# Designing a minibinder for a cupin protein

Our target is a bacterial cupin type-2 domain-containing protein.

Target sequence: MATVRGVTVVGLGDVDPVPLPLDSWSRVLISSATVGDNQSCLGYSVFTPGMATDDLSHEVEELAYVVSGSGELRLEDGVVAITEGSAAFIAAEVWHTVANTGDDDLIMVFAFTSSDYPPTDHKPSRLIDDNG

Starting binder: HRLLISPERAAEFRSRAYNILMALRAGAKTDEERREKLEEAEELIEEIAEAAAEHGISEEDLEWLEIMYRALESIDPDVAARILEAIEEIRRQ

Structure prediction before any mutation:
């Protein structure tokens, strides 16, 4: 991690991960812990194949970018595919589940308009019915 | 008398756990703030153990306690040890 004249650079190795199921994880790279006077935060998530998050609602809007892999955002009113090179805007309070429907890791960068990862509510994951 | 806790109650526990872990990684800037979050973690562990004893807990939700254990092991080994004890107690039930 390096800071020069109001520029701070944080690498993945500079922060510890927050573990998730199925060996998935998130790292918050830009936050009040790494910068201090920032107004937004940015992180990096790895969702392994088969991983689906809880249904999540954040107090602030989220921007996300798919670095690699593919999956979907599962919403109350539908499902939106996300693929490598796509960006998503998720309005504050919108319930969403992130699901890796591919065979490779789904790697995403995320950002919030708060200095730290925002208060987040959880509901059980949105599952898509199987042909069972 | 053992019933599984509802998926909604379990998700509420996960929400509190996740917010605590994110605060310890990103937002707890002083020894006082860090201590406060670790106390919240201890209280949450106790609530989960009580709910599990009364209602039972799914294997998926128990896995989440193991995730909390791994996350806290490098931050506060004493709190992490209490999580491990809670896991063991739940498994004996």

Every structure and every change in binding here is computed, and none is confirmed by measurement.

## Mutant 1

We change the binder's serine 15 to alanine and tyrosine 18 to arginine. In helix 1, Ser15 hydrogen-bonds to the target's Thr120 backbone, and Tyr18 rests on target Val18, Tyr117 and His122. From what the model says, the pair likely has little effect on binding, so the starting binder remains our parent sequence. The serine's bond disappears, but Arg18 makes one to target Ser26, perhaps compensating.

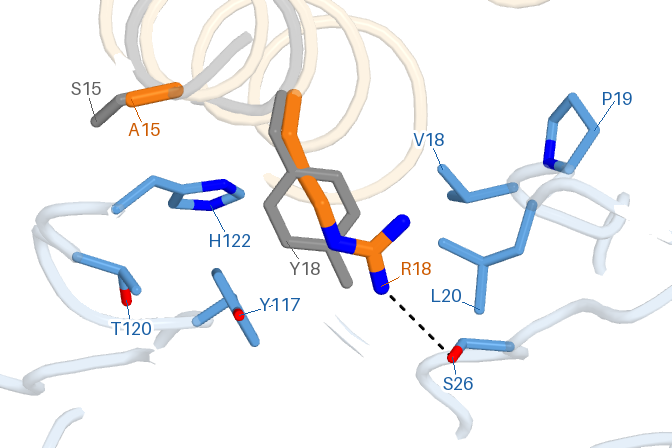
Tyrosine 18 to arginine and serine 15 to alanine, old side chains gray and new orange, with target residues including Ser26 and Thr120 in blue. The close-ups each come from a single predicted structure, whose polar contacts are dashed; the text goes by what most predictions agree on, which may be fewer bonds.

## Mutant 2

Next come glutamate 8 to proline and asparagine 19 to tyrosine. Glu8 grazes target Pro124, while Asn19 hydrogen-bonds to the target's Thr120 backbone. If I had to sum up the prediction, it'd be much worse. No reliable bound arrangement emerges, so contacts can't explain it, though proline may disturb the helix.

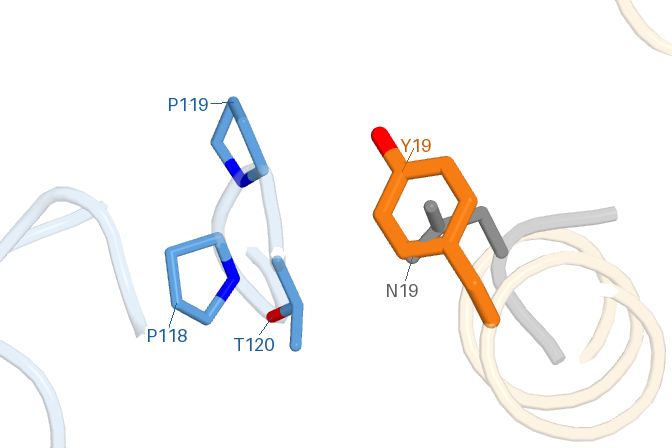
Asparagine 19 to tyrosine, near target Pro118, Pro119 and Thr120.

## Mutant 3

Now take tyrosine 18 to tryptophan and methionine 22 to tyrosine. Both old residues touch target Val18 and Tyr117. The predicted effect on binding is favorable, and this becomes the parent sequence. Trp18 reaches target Leu20 and Leu56, while Tyr22 adds target Val28 and a hydrogen bond to Ser26. Together they probably bury more hydrophobic surface.

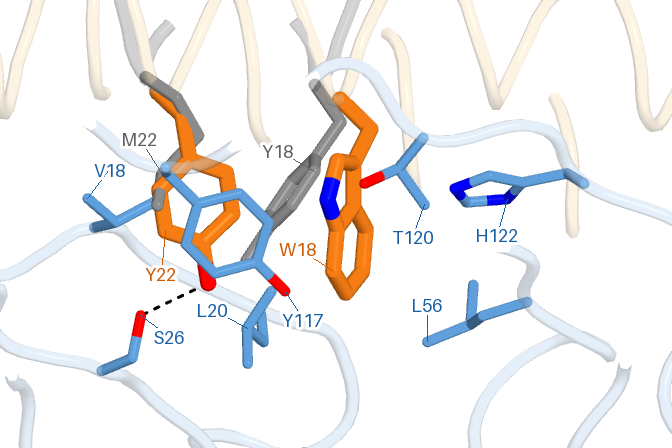
Tyrosine 18 to tryptophan and methionine 22 to tyrosine, among target Val18, Leu20, Ser26 and Tyr117.

## Mutant 4

We try alanine 11 to serine and leucine 21 to aspartate. Ala11 nestles against target His122, Lys123 and Pro124; Leu21 brushes target Val18 and Pro19. This variant is predicted to bind the target far worse. Ser11 makes only faint contact, and Ser15 loses its hydrogen bond. Both sites may be poor places for polar groups, which are costly to strip of water.

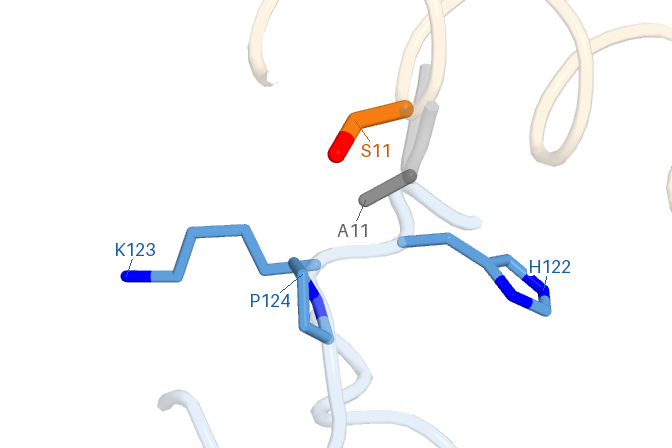
Alanine 11 to serine, beside target His122, Lys123 and Pro124.

## Mutant 5

Here we have glutamate 8 to aspartate and alanine 26 to glycine. Glu8 skims target Pro124, and Ala26 touches target Val28. The two shortenings: essentially no change in predicted binding, so neither is kept. Gly26 gives up Val28 but still hydrogen-bonds to target Ser31 through the backbone, which may be enough.

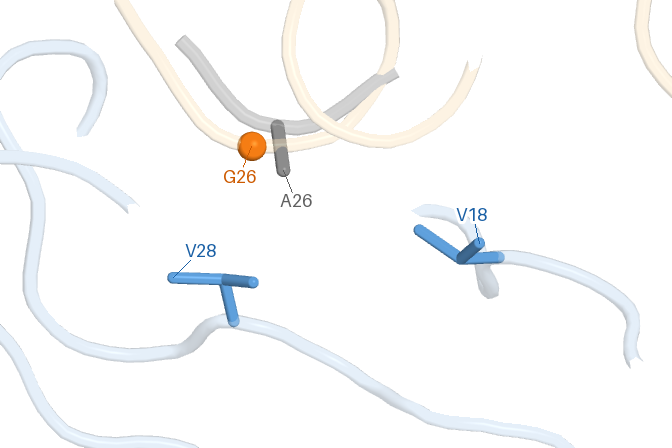
Alanine 26 to glycine, near target Val18 and Val28.

## Mutant 6

Consider arginine 25 to isoleucine and glutamate 46 to aspartate. Arg25 hydrogen-bonds to the target's Pro17 backbone; Glu46, in helix 2, has no lasting contact. From what the model says, the pair likely enhances binding, and we carry both forward. Ile25 lies against target Asp16 and Val18, while Asp46 remains unengaged. Added nonpolar packing is a plausible reason, although neither mutation is tested alone.

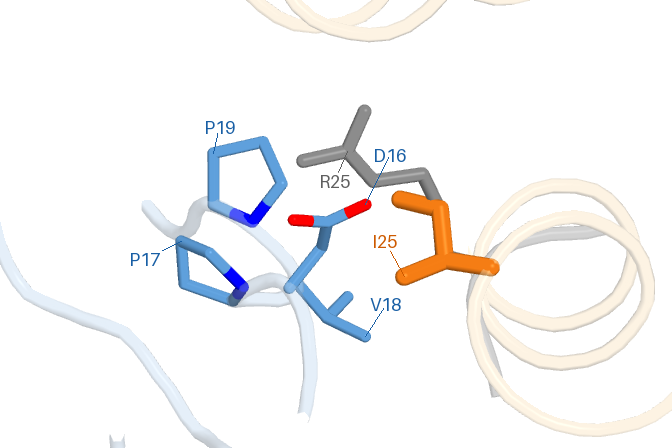
Arginine 25 to isoleucine, near target Asp16, Pro17 and Val18.

## Mutant 7

Next are serine 15 to leucine and tyrosine 22 to leucine. Ser15 bonds to target Thr120, and Tyr22 spans target Val18, Val28 and Tyr117. Summed up briefly, the prediction is far worse. Leu22 retains only Tyr117, and both old side chains' hydrogen bonds vanish. Hydrophobicity apparently can't replace reach and polar pairing.

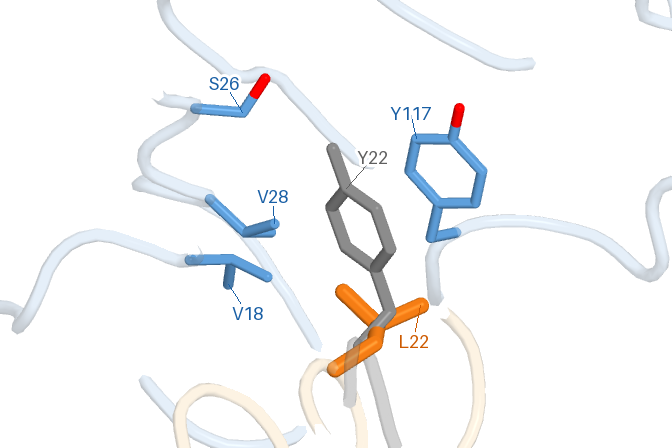
Tyrosine 22 to leucine, among target Val18, Ser26, Val28 and Tyr117.

## Mutant 8

We change serine 15 to glutamate and isoleucine 67 to phenylalanine. Ser15 touches target Thr120 through His122; Ile67, in helix 3, covers target Pro19 through Pro21. The computed effect on binding is strongly detrimental. Phe67 keeps the same partners, but Glu15 sits near target Asp121, suggesting charge repulsion. The binder's Arg14 also loses its salt bridge to target Asp54.

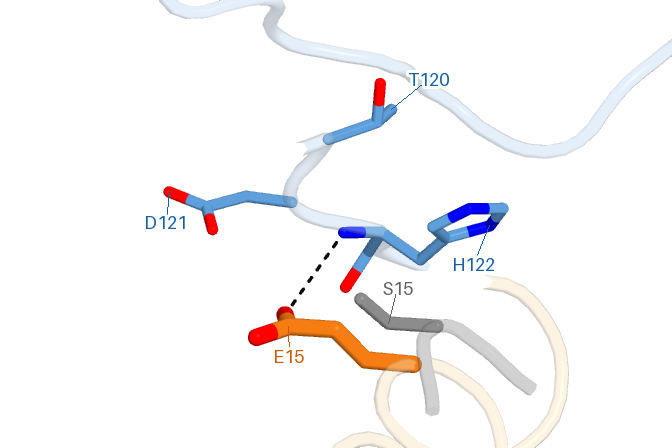
Serine 15 to glutamate, beside target Thr120, Asp121 and His122.

## Mutant 9

Now come tryptophan 18 to tyrosine and tyrosine 69 to phenylalanine. Trp18's target partners include Leu20, Leu56 and His122; Tyr69, in helix 3, has no regular partner. This variant is predicted to bind the target better and becomes the parent sequence. Tyr18 touches target Val18, Leu20 and His122 and hydrogen-bonds to the Pro19 backbone. The starting tyrosine lacked that bond, so its new surroundings may matter. Phe69 stays out of contact but could contribute indirectly.

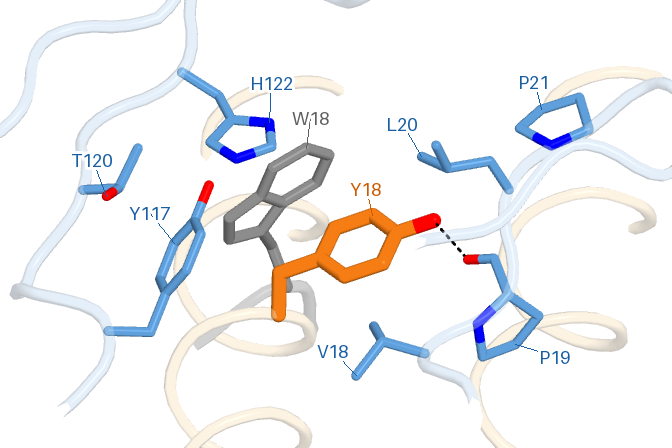
Tryptophan 18 to tyrosine, among target Val18, Pro19, Leu20 and His122.

## Mutant 10

Take arginine 14 to valine and tyrosine 22 to glutamate. Arg14 pairs with target Asp54, and Tyr22 covers the target's Val18, Val28 and Tyr117 patch. This combination: a much worse binder, by prediction. The model can't place it reliably, but removing a salt bridge and putting charge against hydrophobic surface could both hurt.

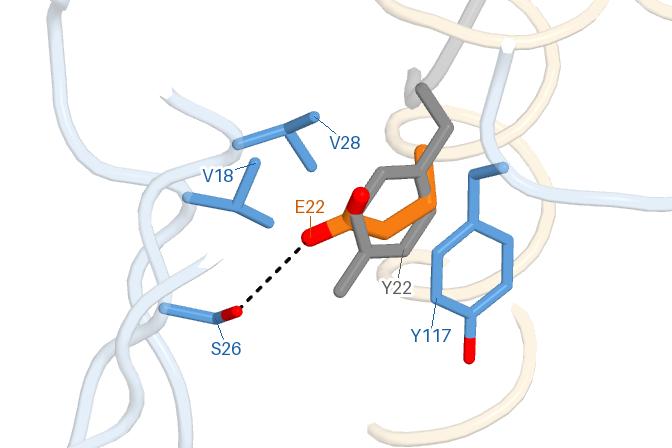
Tyrosine 22 to glutamate, near target Val18, Val28 and Tyr117.

## Mutant 11

We try arginine 14 to lysine and alanine 71 to methionine. Arg14 bridges to target Asp54, while Ala71, in helix 3, meets target Pro19. From what the model says, these mutations likely diminish binding sharply. Met71 adds target Pro17, but Lys14 hardly reaches Asp54, and the binder's Trp64 loses contact with that aspartate. Positive charge alone may not substitute for arginine's geometry.

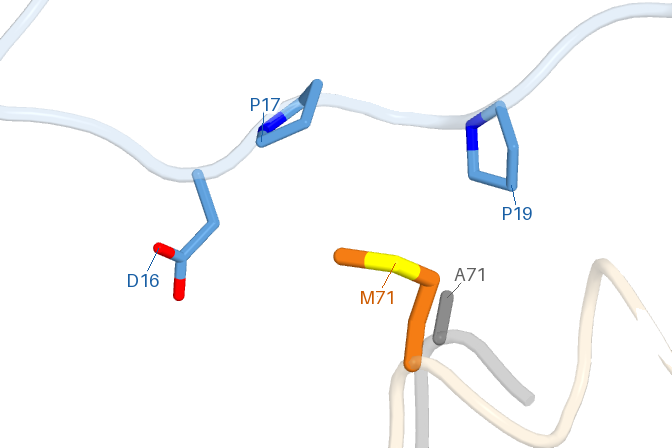
Alanine 71 to methionine, near target Asp16, Pro17 and Pro19.

## Mutant 12

Here are glutamate 8 to lysine and alanine 26 to tyrosine. The old residues rest on target Pro124 and Val28, respectively. If I had to sum up the modelled binding, it'd be much worse. Lys8 loosens its contact. Tyr26 gains target Val15 and hydrogen bonds to the target backbone, yet Tyr18 loses target Pro19 and Leu20. Perhaps the bulky ring shifts the helix.

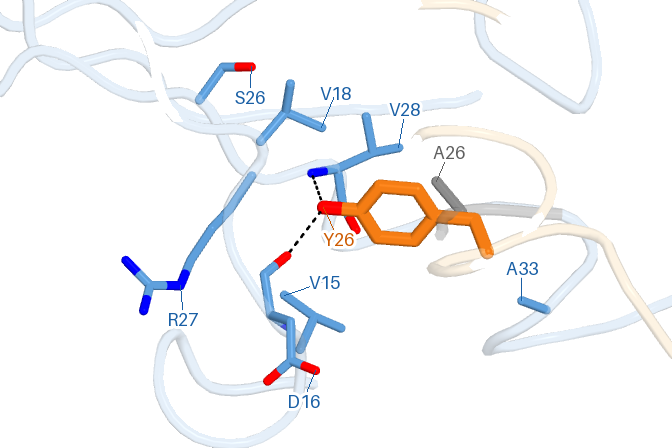
Alanine 26 to tyrosine, among target Val15, Asp16 and Val28.

## Mutant 13

Next, alanine 11 to valine and tyrosine 22 to arginine. Ala11 meets target His122 through Pro124, and Tyr22 covers the hydrophobic patch. The expected effect on binding is highly detrimental. Val11 keeps its partners, but Arg22 misses target Val28 and Asn19 loses its hydrogen bond. Extra bulk at 11 or charge at 22 may unseat the helix.

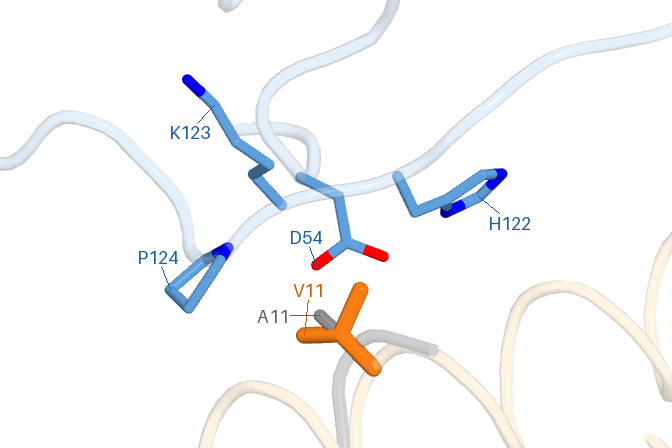
Alanine 11 to valine, beside target His122, Lys123 and Pro124.

## Mutant 14

We change alanine 11 to glutamate and arginine 14 to tyrosine. Ala11 touches that same stretch, and Arg14 holds target Asp54. The variant is computed to bind the target far worse. The salt bridge goes, Glu11 loses target His122, and the binder's Pro7 and Glu8 leave target Pro124, suggesting that the helix's start no longer fits.

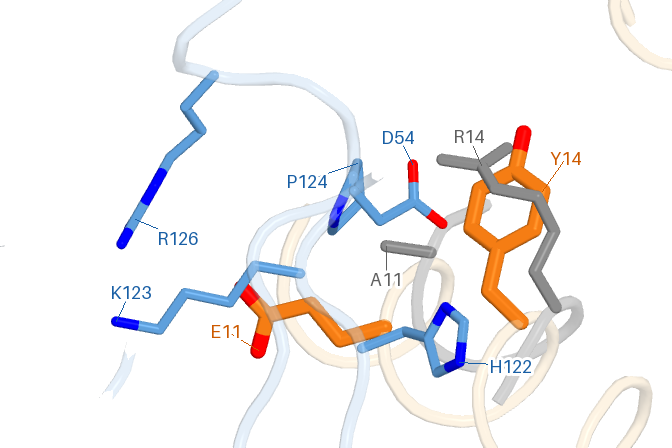
Alanine 11 to glutamate and arginine 14 to tyrosine, near target Asp54, His122 and Pro124.

## Mutant 15

Consider tyrosine 22 to methionine and isoleucine 67 to valine. Tyr22 lies on the hydrophobic patch, and Ile67 on target Pro19. These two mutations: a worse predicted binder. Both positions keep their partners, though Tyr18 loses its hydrogen bond. The smaller side chains may fill the interface less snugly.

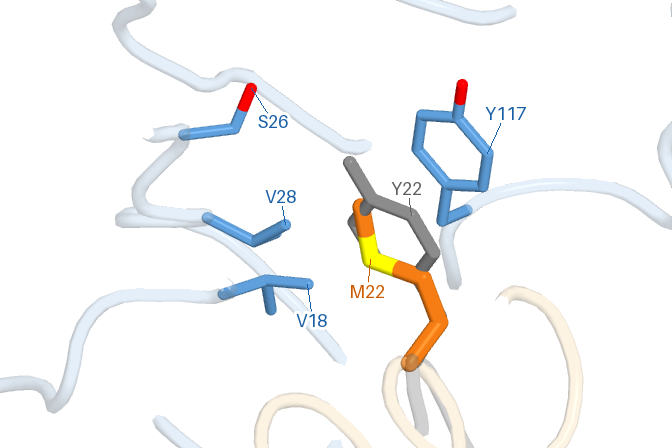
Tyrosine 22 to methionine, among target Val18, Val28 and Tyr117.

## Mutant 16

Now we try asparagine 19 to histidine and serine 74 to arginine. Asn19 bonds to target Thr120; Ser74, in helix 3, grazes target Asp16. From what the model says, binding is likely about unchanged, so the parent sequence stays. His19 drops out of contact while Arg74 forms a salt bridge with Asp16, possibly an even trade.

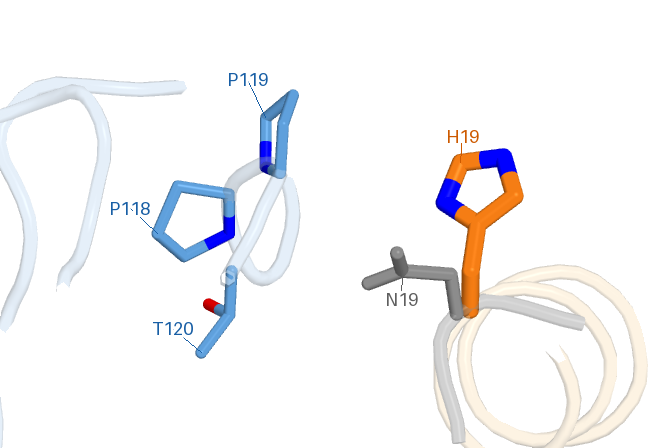
Asparagine 19 to histidine, near target Pro118, Pro119 and Thr120.

## Mutant 17

Take glutamate 8 to leucine and tyrosine 22 to phenylalanine. Glu8 touches target Pro124, and Tyr22 the hydrophobic patch. In a word, the prediction is neutral, and neither is kept. Leu8 makes only glancing contact, while Phe22 preserves the ring's packing, suggesting that the hydroxyl is dispensable.

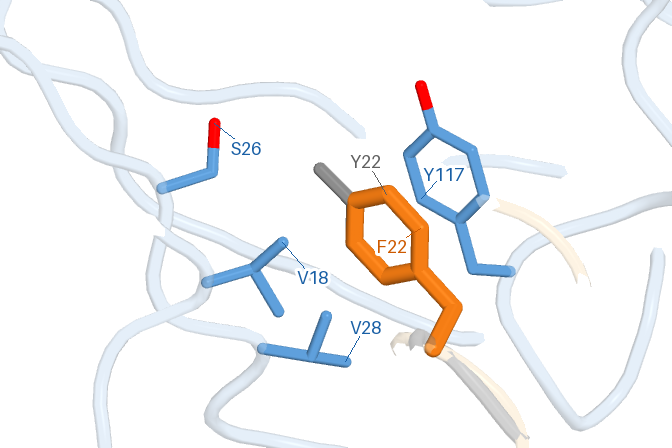
Tyrosine 22 to phenylalanine, among target Val18, Val28 and Tyr117.

## Mutant 18

We change glutamate 8 to proline and tyrosine 22 to alanine, again starting from contacts with target Pro124 and the patch. The predicted effect on binding is severely detrimental. Pro8 loses contact, and Ala22 only brushes target Tyr117. An uncovered patch and a disturbed helix could both contribute.

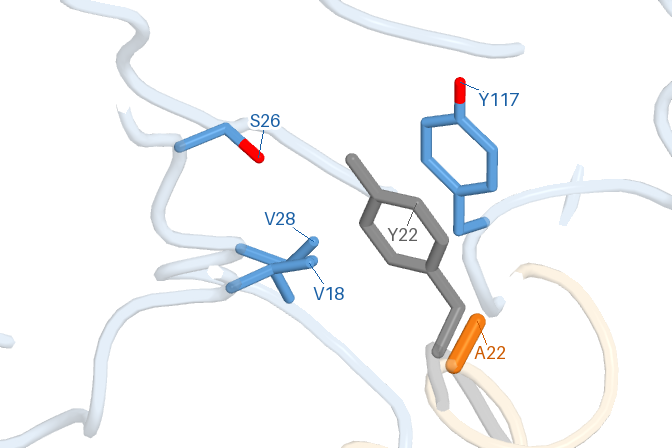
Tyrosine 22 to alanine, near target Val18, Val28 and Tyr117.

## What this target wants

The best design is mutant 9, predicted to bind far better than the start. It carries methionine 22 to tyrosine, arginine 25 to isoleucine, glutamate 46 to aspartate and tyrosine 69 to phenylalanine.

Final binder: HRLLISPERAAEFRSRAYNILYALIAGAKTDEERREKLEEAEELIDEIAEAAAEHGISEEDLEWLEIMFRALESIDPDVAARILEAIEEIRRQ

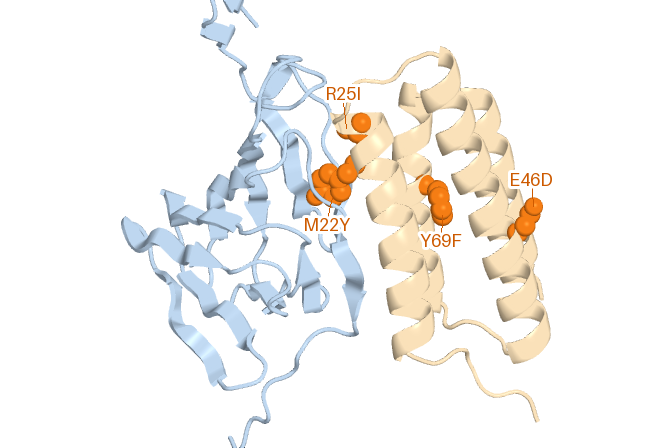
The final complex, target pale blue and binder pale orange, with side chains that differ from the start as orange spheres.

Because mutations come in pairs, these lessons are inferences. The predictions favor an interface carried by helix 1: a small alanine at 11, arginine at 14 for target Asp54, and serine at 15 for the target's Thr120 backbone. They favor tyrosine at 18, an aromatic ring at 22 and isoleucine at 25 around target Val18, with a small residue at 26. From helix 3, Ile67 and Ala71 add nonpolar support on target Pro19.

They disfavor proline at 8, larger residues at 11, bulk at 26, negative charge beside target Asp121, losing Arg14, and charged or small side chains at 22.